Designing a minibinder for a bacterial SWIM zinc finger protein

The starting design is a 75-residue minibinder that the modelling cannot place reliably on its target, a bacterial SWIM zinc finger family protein. However plausible they look, all structures and binding outcomes here are computed rather than measured.

Target sequence: MTMRSVEEASALAPGKSALGNGKKLAKAEKWKRLGREGDAVWGVAVGSKGDHYAVHVKAGGAEALRCSCPSRQRPCKHALGLALLEAQGHEFTEQALPAGHRYG

Starting design: DFENIPGVKVKGVDLDDDMIEVLRKIVNLGVKEIKISKEGNKYHLKIDGEEEIFDDYDMLEDYLDQYADRLEEEQ

The predicted pose of the binder on its target:
Amino acid sequence: MTMRSVEEASALAPGKSALGNGKKLAKAEKWKRLGREGDAVWGVAVGSKGDHYAVHVKAGGAEALRCSCPSRQRPCKHALGLALLEAQGHEFTEQALPAGHRYG
Amino acid sequence: DFENIPGVKVKGVDLDDDMIEVLRKIVNLGVKEIKISKEGNKYHLKIDGEEEIFDDYDMLEDYLDQYADRLEEEQ
Repeated sequence: MTMRSVEEASALAPGKSALGNGKKLAKAEKWKRLGREGDAVWGVAVGSKGDHYAVHVKAGGAEALRCSCPSRQRPCKHALGLALLEAQGHEFTEQALPAGHRYG
Repeated sequence: DFENIPGVKVKGVDLDDDMIEVLRKIVNLGVKEIKISKEGNKYHLKIDGEEEIFDDYDMLEDYLDQYADRLEEEQ
């Protein structure tokens, strides 16, 4: 059972460009790491300067999509991409989020 | 003209296909000039006389995505 349908996840996008970029990131090979921990799925994305972004998605509305990237779009493309990947039925391995990538 | 997009000039930075696509969309929506340059560790953007400076590529891309969305809504 997924947290959202693809339509529901798509509806959380703040704009067409965020959604389009999110769709491109909704592929497992785009992520350095992926996992599920409890009621959340998480992912590690890598920015253009090599920075790691911690991405954390739970069921619910837009507030359940979180990312540590510097984007001022919320939800950002990374969080949308992870939510879309989950909505598509990707099987996340049960794995604790790496200690260095937790955020509030 | 960068990537055969009228009025676009790019210096000192490699842009990925997604970025090229958004620049083409912005020009197709009526923008006449876009200049992008990486100078030191910062990205400089000029769109039809408006200037912005970004600390990294992701912030530049985010801004351009939002810019394209705003232009499209004005259509």

Each variant is made from the current lead, the best design so far, and compared with it. Swaps are always in the binder.

1. Is it fair to claim that the E21K and D65N variant is a better binder than the starting design? No, it is predicted to bind worse. The swaps reverse a charge in the binder's first helix and remove one in its second. Neither design has a dependable placement, so contacts cannot explain the decline. The starting design remains the current lead.

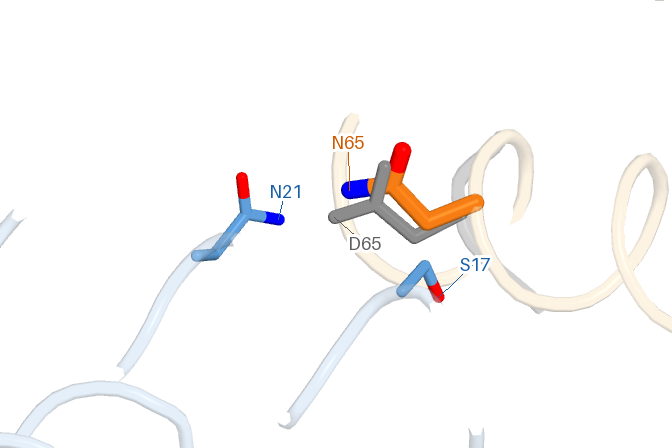
D65N is shown near target Ser17 and Asn21, with the old side chain gray, the new one orange and target residues blue. Only one of the repeated predictions is pictured each time, with dashes for its possible hydrogen bonds; only those that persist from model to model count as bonds in the text.

2. If the binder carried D56H, would its binding get stronger? Yes, it is predicted to get far stronger. The binder now has a defined seat, where its loop residue His56 hydrogen-bonds to the target's Asp51 and Tyr53 and rests against Pro70. Histidine probably suits this spot because it offers a ring and a hydrogen-bond donor where aspartate would face another negative charge. D56H is carried forward in the current lead.

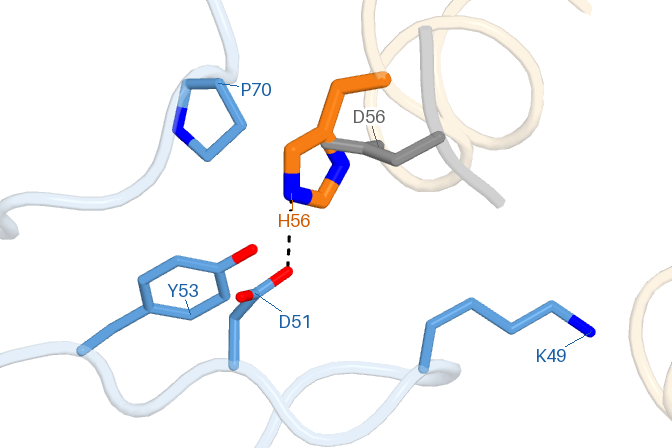
D56H is shown with target Lys49, Asp51, Tyr53 and Pro70.

3. What would you anticipate from D62E with Q66D? A decline in predicted binding. In the binder's second helix, Glu62 keeps the hydrogen bond to target Ser71 and also reaches Arg72 and Gln73, while position 66 still only grazes the target. However, binder Asp18 loses its salt bridge to target Lys24, and binder Asp65 lets go of target Ser17. These losses may outweigh the local gains.

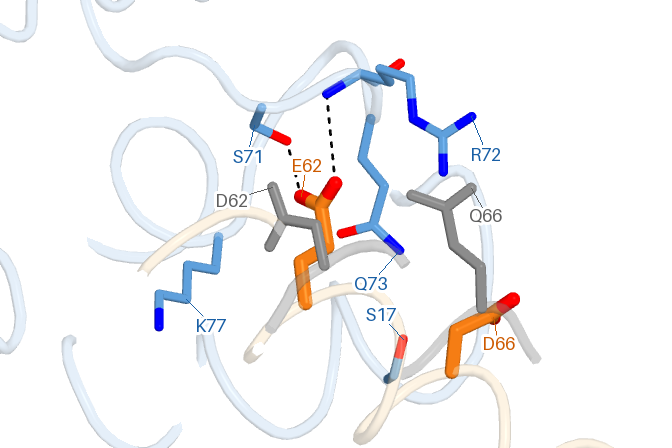
D62E and Q66D appear with target Ser17, Ser71, Arg72 and Gln73.

4. What is Y57P likely to do to binding? It is predicted to diminish it greatly. Binder Tyr57, at the start of the second helix, lies against the target's Ser48 and Lys49, and proline keeps only the Lys49 contact. The binder's Asp14, Asp16 and Glu61 also lose hydrogen bonds to that target loop. A small, rigid proline seems a poor substitute for tyrosine's broad side chain.

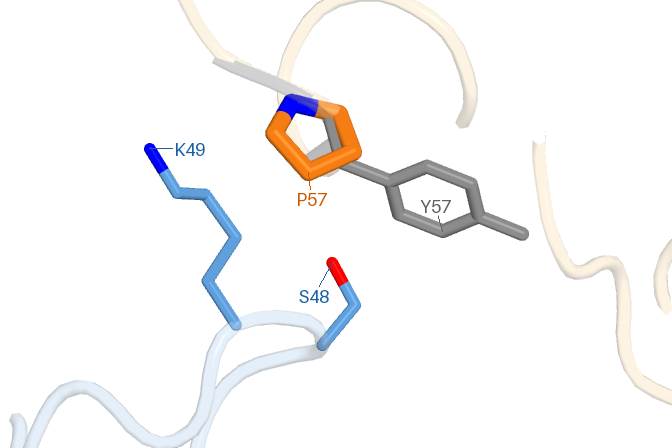
Y57P is shown beside target Ser48 and Lys49.

5. Tighter or looser binding after D18N and Y57F? Much looser, by prediction. In the first helix, binder Asn18 makes a hydrogen bond to target Lys24 in place of a salt bridge. Binder Phe57 still lies against target Ser48 and Lys49, but binder Asp16 loses its hydrogen bond to that serine. The missing charge, the missing tyrosine hydroxyl or both could be responsible.

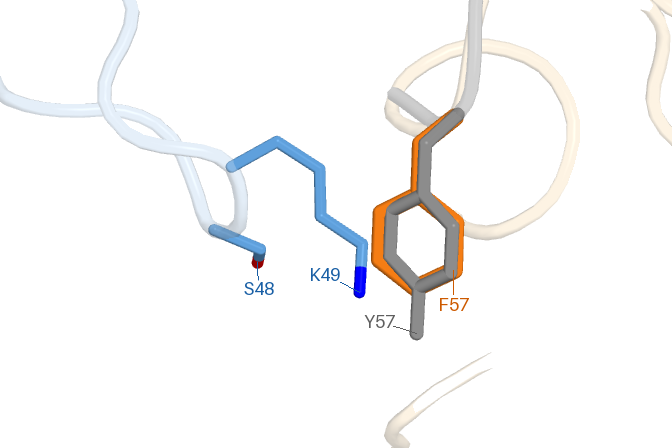
Y57F is shown beside target Ser48 and Lys49.

6. Would passing over D62H with D69L mean missing a better binder? No, predicted binding falls sharply. In the current lead's second helix, Asp62 hydrogen-bonds to target Ser71, and Asp69 to both the backbone and side chain of target Ser17. With both aspartates replaced, the binder cannot be placed reliably. Leucine's side chain cannot form such bonds, though the two swaps' effects cannot be separated.

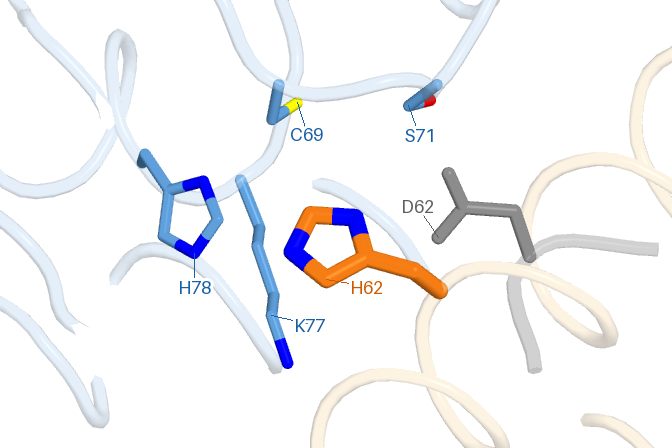
D62H appears with target Cys69, Ser71, Lys77 and His78.

7. Would you agree or disagree that D14N with D62Y makes a better binder? Disagree; it is predicted to bind far worse. Binder loop position 14 keeps its backbone hydrogen bond to target Lys49. Binder Tyr62 leans on the target's Arg72 and Gln73 but gives up the bond to Ser71, and its helix loses some contact with target Ser17. The bulky ring is the likelier culprit, although it is not tested alone.

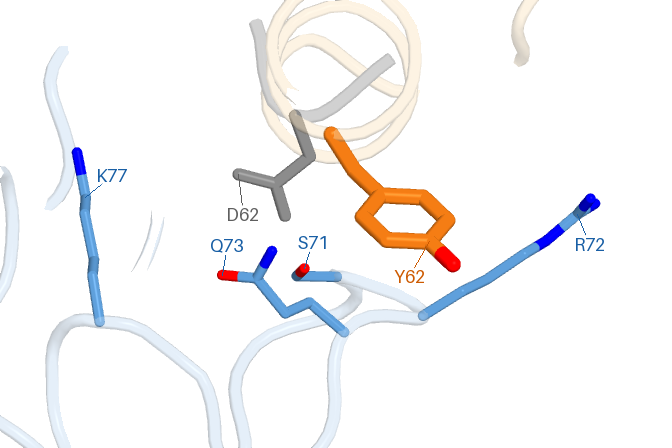
D62Y appears with target Ser71, Arg72, Gln73 and Lys77.

8. Would binding strengthen if the binder carried Y57E? No, it is expected to weaken greatly. The tyrosine's fit against target Ser48 and Lys49 gives way to an uncertain placement of the whole binder. An acid might look attractive beside a lysine, but this position appears to depend more on tyrosine's packing than on charge pairing.

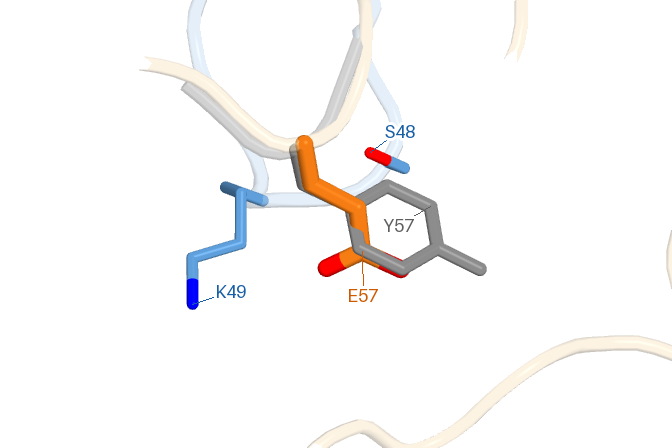
Y57E is shown beside target Ser48 and Lys49.

9. If you tried D62L with D69V, what outcome would you anticipate? A steep decline in modelled binding. Two nonpolar side chains replace the aspartates that bond to target Ser71 and Ser17, and no trustworthy arrangement emerges. This suggests that at least one of those serines needs a polar partner.

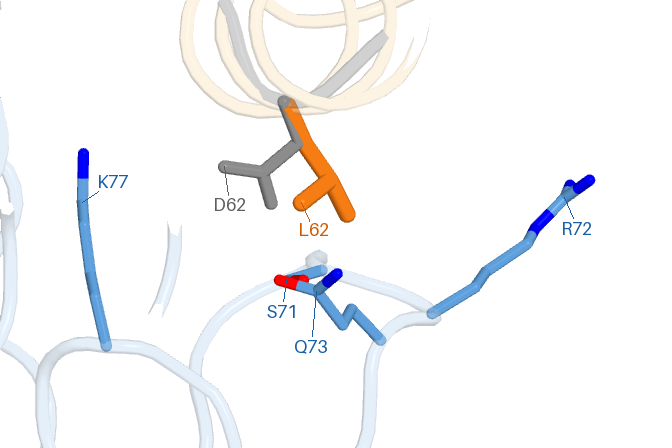
D62L, laid onto the earlier design's pose, appears with target Ser71, Arg72, Gln73 and Lys77.

10. What are H56R and E61D likely to do to binding? They are predicted to diminish it severely. In the current lead, His56 bonds to target Asp51 and Tyr53, while Glu61, in the second helix, bonds to target Ser48 and forms a salt bridge with target Lys77. The variant has no clear seat. Arginine may be too long for the first site, or aspartate too short for the second.

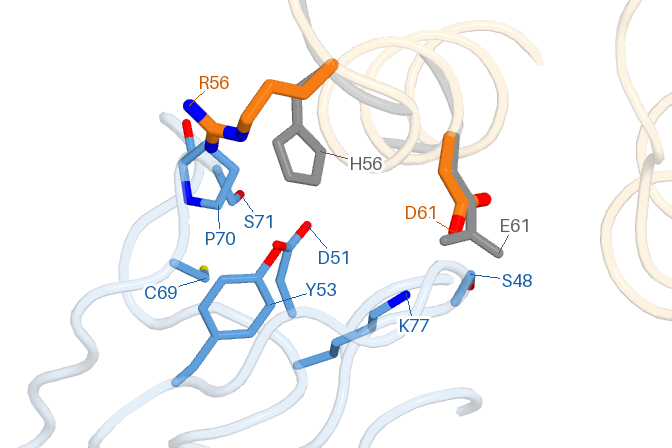
H56R and E61D, laid onto the earlier design's pose, appear with target Ser48, Asp51, Tyr53, Pro70 and Lys77.

11. Do H56F and Y57I make binding tighter or looser? Far looser, the prediction says, and the binder's position becomes uncertain. Phenylalanine keeps a ring but cannot reproduce histidine's hydrogen bonds to target Asp51 and Tyr53. Isoleucine replaces the flat ring beside target Ser48 and Lys49 with a branched chain. Hydrophobic bulk alone seems insufficient for this pair.

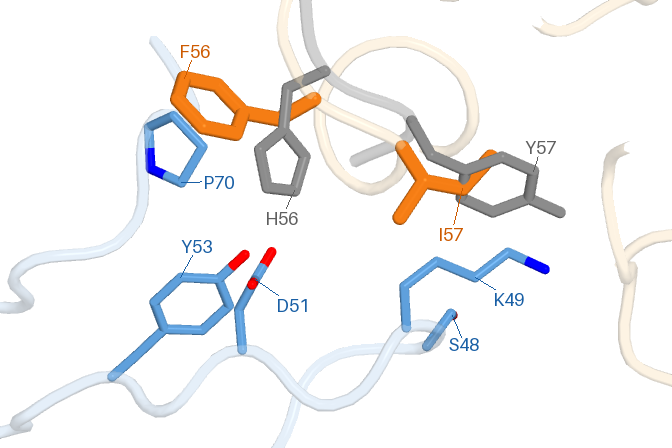
H56F and Y57I appear with target Ser48, Lys49, Asp51, Tyr53 and Pro70.

12. Would leaving out D16E with E72V cost us a better binder? No, predicted binding declines. The binder's loop residue Asp16 hydrogen-bonds to target Ser48, which the longer glutamate only brushes. Position 72, in the second helix, makes glancing contact with target Lys16 before and after. Either the lost bond or the removal of an acid near that lysine could matter.

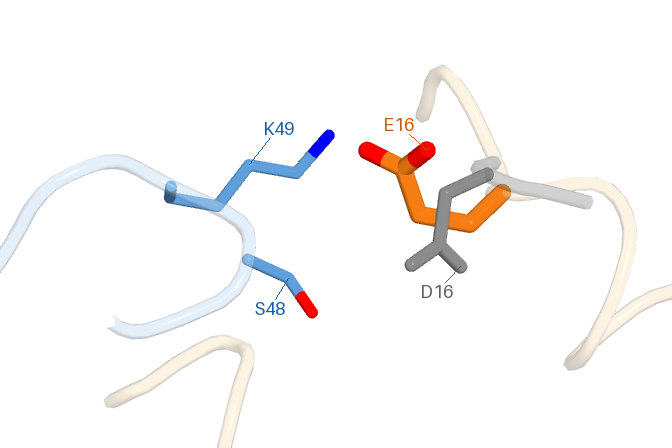
D16E is shown near target Ser48 and Lys49.

13. Does the claim that D18E makes a better binder hold up? No, predicted binding is about equal. Binder Asp18 forms a salt bridge with target Lys24, whereas Glu18 scarcely meets it. Elsewhere, binder Met59 gains contact with target Arg72, and binder Lys25 approaches the like-charged target Lys16. The changes may cancel, or the bridge may contribute little. The swap is not kept.

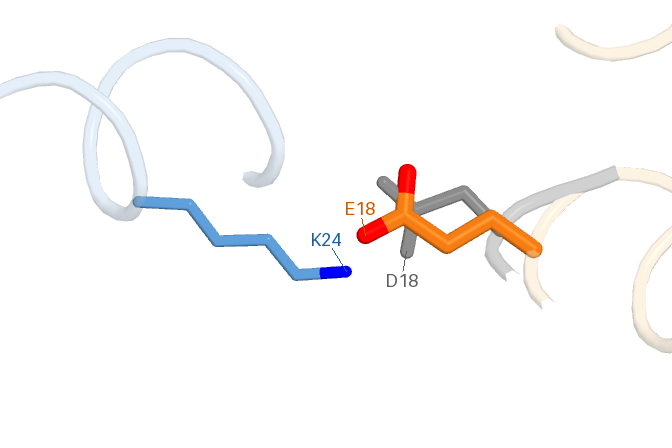
D18E is shown with target Lys24.

14. If the binder carried D69Q, would it hold the target more strongly? No, its hold is predicted to weaken. Binder Gln69 rests against target Lys16 instead of bonding to target Ser17. Binder Asp65 also loses that serine, and binder Asp18 loses its bridge to target Lys24. A short, charged acceptor probably suits this site near the start of a target helix, where backbone donors tend to be exposed.

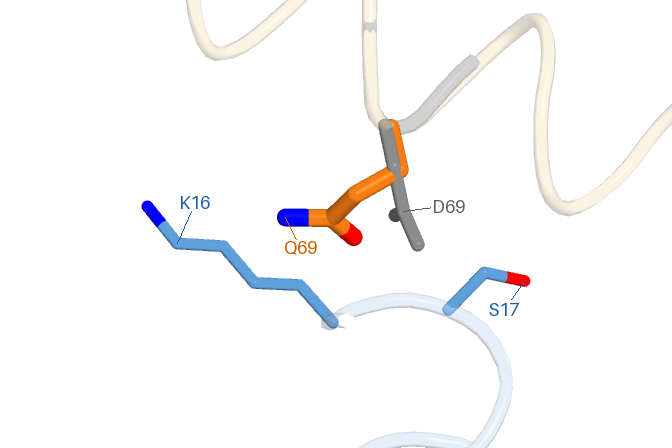
D69Q appears with target Lys16 and Ser17, with the old binder laid onto the new pose.

15. What should we anticipate from Y57H together with D69E? A large decline in computed binding. The variant has no reliable placement, although it keeps a ring and an acid. Histidine may not replace tyrosine against target Ser48 and Lys49, and glutamate may overshoot target Ser17. Earlier single swaps point to both positions as sensitive.

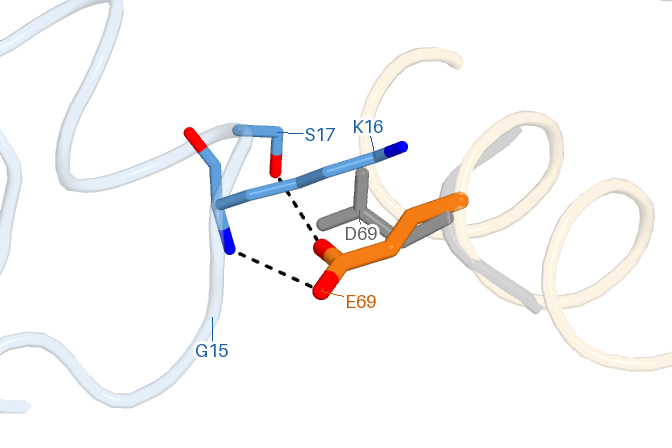
D69E is shown near target Gly15, Lys16 and Ser17.

16. What is the likely effect of Q66P? Predicted binding is greatly diminished. Binder Gln66 only skims target Gln73, so direct contact hardly explains why the variant can no longer be placed with confidence. The position lies within the second helix, where proline removes a backbone hydrogen-bond donor and probably distorts the segment carrying binder Asp62 and Asp69.

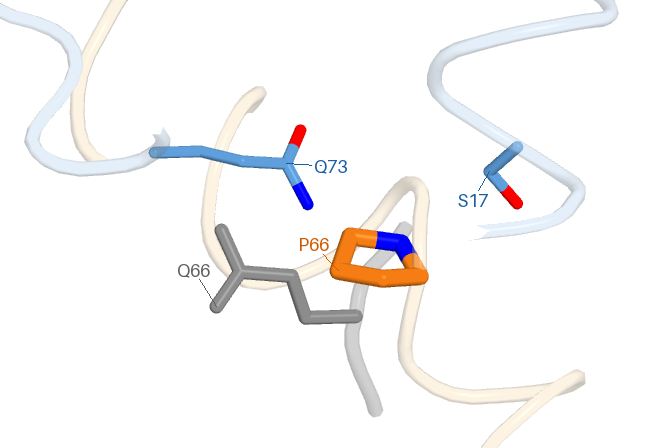
Q66P, laid onto the earlier design's pose, appears with target Ser17 and Gln73.

17. Tighter or looser with D58L and D69Q? Much looser in the model, with no settled position on the target. Binder Asp58, early in the second helix, hydrogen-bonds to target Tyr53 and the backbone of target Ser48, which leucine's side chain cannot do. Since D69Q alone causes a smaller decline, D58L appears to add harm of its own.

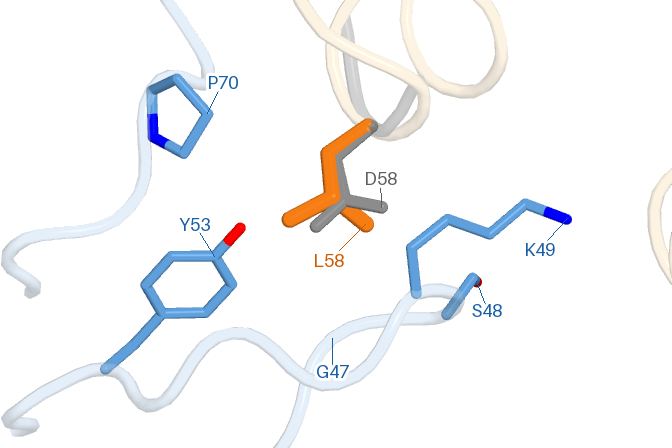
D58L, laid onto the earlier design's pose, appears with target Ser48, Tyr53 and Pro70.

18. Would skipping D58N mean overlooking a better binder? No, predicted binding declines. Binder Asn58 trades the bonds to target Ser48 and Tyr53 for contact with the target's Pro70 and a bond to its Ser71 backbone. The binder's Asp16 and Glu61 also lose hydrogen bonds to target Ser48. Asparagine is nearly the same size as aspartate, so the negative charge seems to matter. The current lead still carries only D56H.

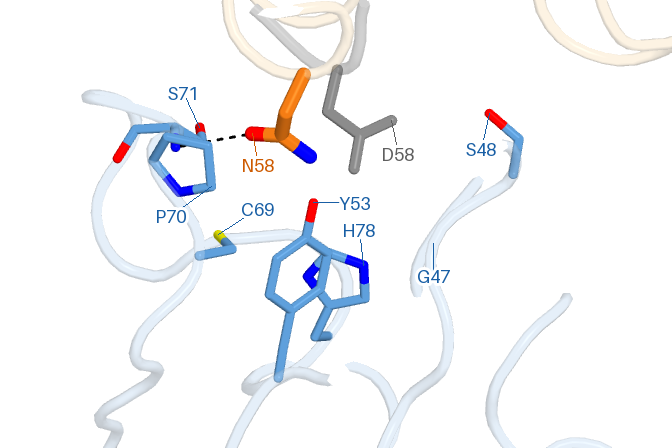
D58N appears with target Ser48, Tyr53, Pro70 and Ser71.

19. Would you agree or disagree that D58E with D65W makes a better binder? Agree; it is predicted to bind far better. Binder Glu58 gives up aspartate's hydrogen bonds, lies against the target's Tyr53 and Pro70, and forms a salt bridge with its Lys77. Binder Trp65 packs against target Ser17 and Asn21, replacing hydrogen bonds to both, and binder Met59 gains contact with target Arg72. A longer acid and a broad ring plausibly improve the fit, but neither can be credited alone. The binder's Asp16 and Glu61 again lose their bonds to target Ser48, so those losses need not explain the earlier declines. Both swaps are kept.

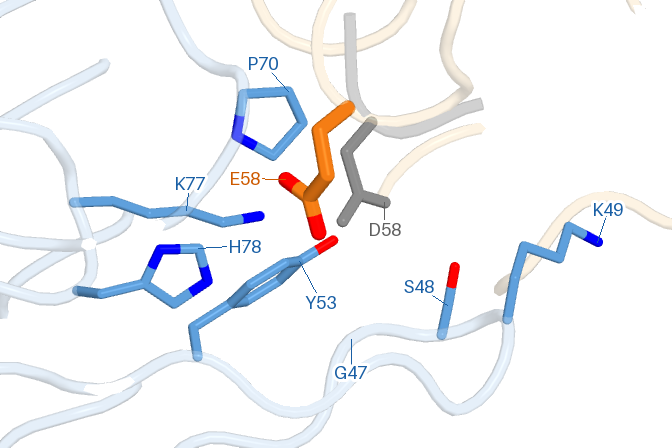
D58E appears with target Ser48, Tyr53, Pro70 and Lys77.

The best design overall carries D56H, D58E and D65W. It has a confidently modelled interface and is predicted to bind far better than the starting design.

Final design: DFENIPGVKVKGVDLDDDMIEVLRKIVNLGVKEIKISKEGNKYHLKIDGEEEIFDHYEMLEDYLWQYADRLEEEQ

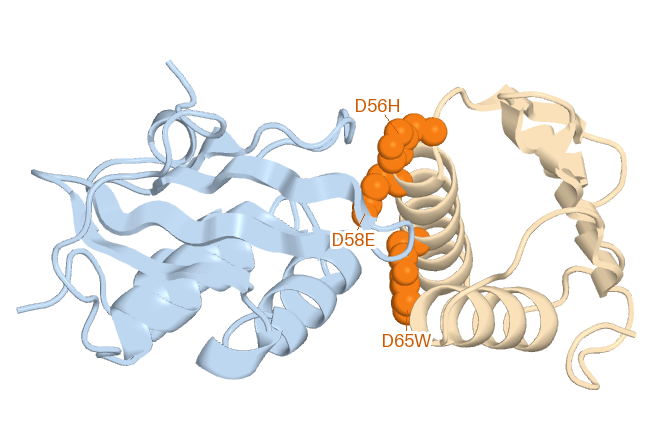
The whole final complex shows the target in pale blue and the binder in pale orange, with the D56H, D58E and D65W side chains as orange spheres.

What does this target want from a binder? The predictions favor an interface carried by the binder's second helix and the loop just before it. Histidine at binder position 56, bonding to target Asp51 and resting on target Pro70, is the only gain traced to a single swap. Tyrosine is preferred at 57, against target Lys49, since every variant replacing it fares far worse. Glutamate at 58, reaching target Lys77, is favored together with tryptophan at 65, over target Ser17 and Asn21.

Around these, the predictions favor acids of the appropriate length. Binder Asp69 suits target Ser17. Binder Asp62 at target Ser71 and binder Glu61 at target Lys77 also look worth keeping, though each is tested only alongside another swap. Further salt bridges join the binder's Asp18 and Glu21 to target Lys24, and binder Glu72 to target Lys16.

The predictions argue against proline in the second helix, against neutralizing binder positions 58 or 69, and, less directly, against bulky or nonpolar residues at 62. Even conservative swaps deserve care, because side-chain length appears to matter here as well as charge.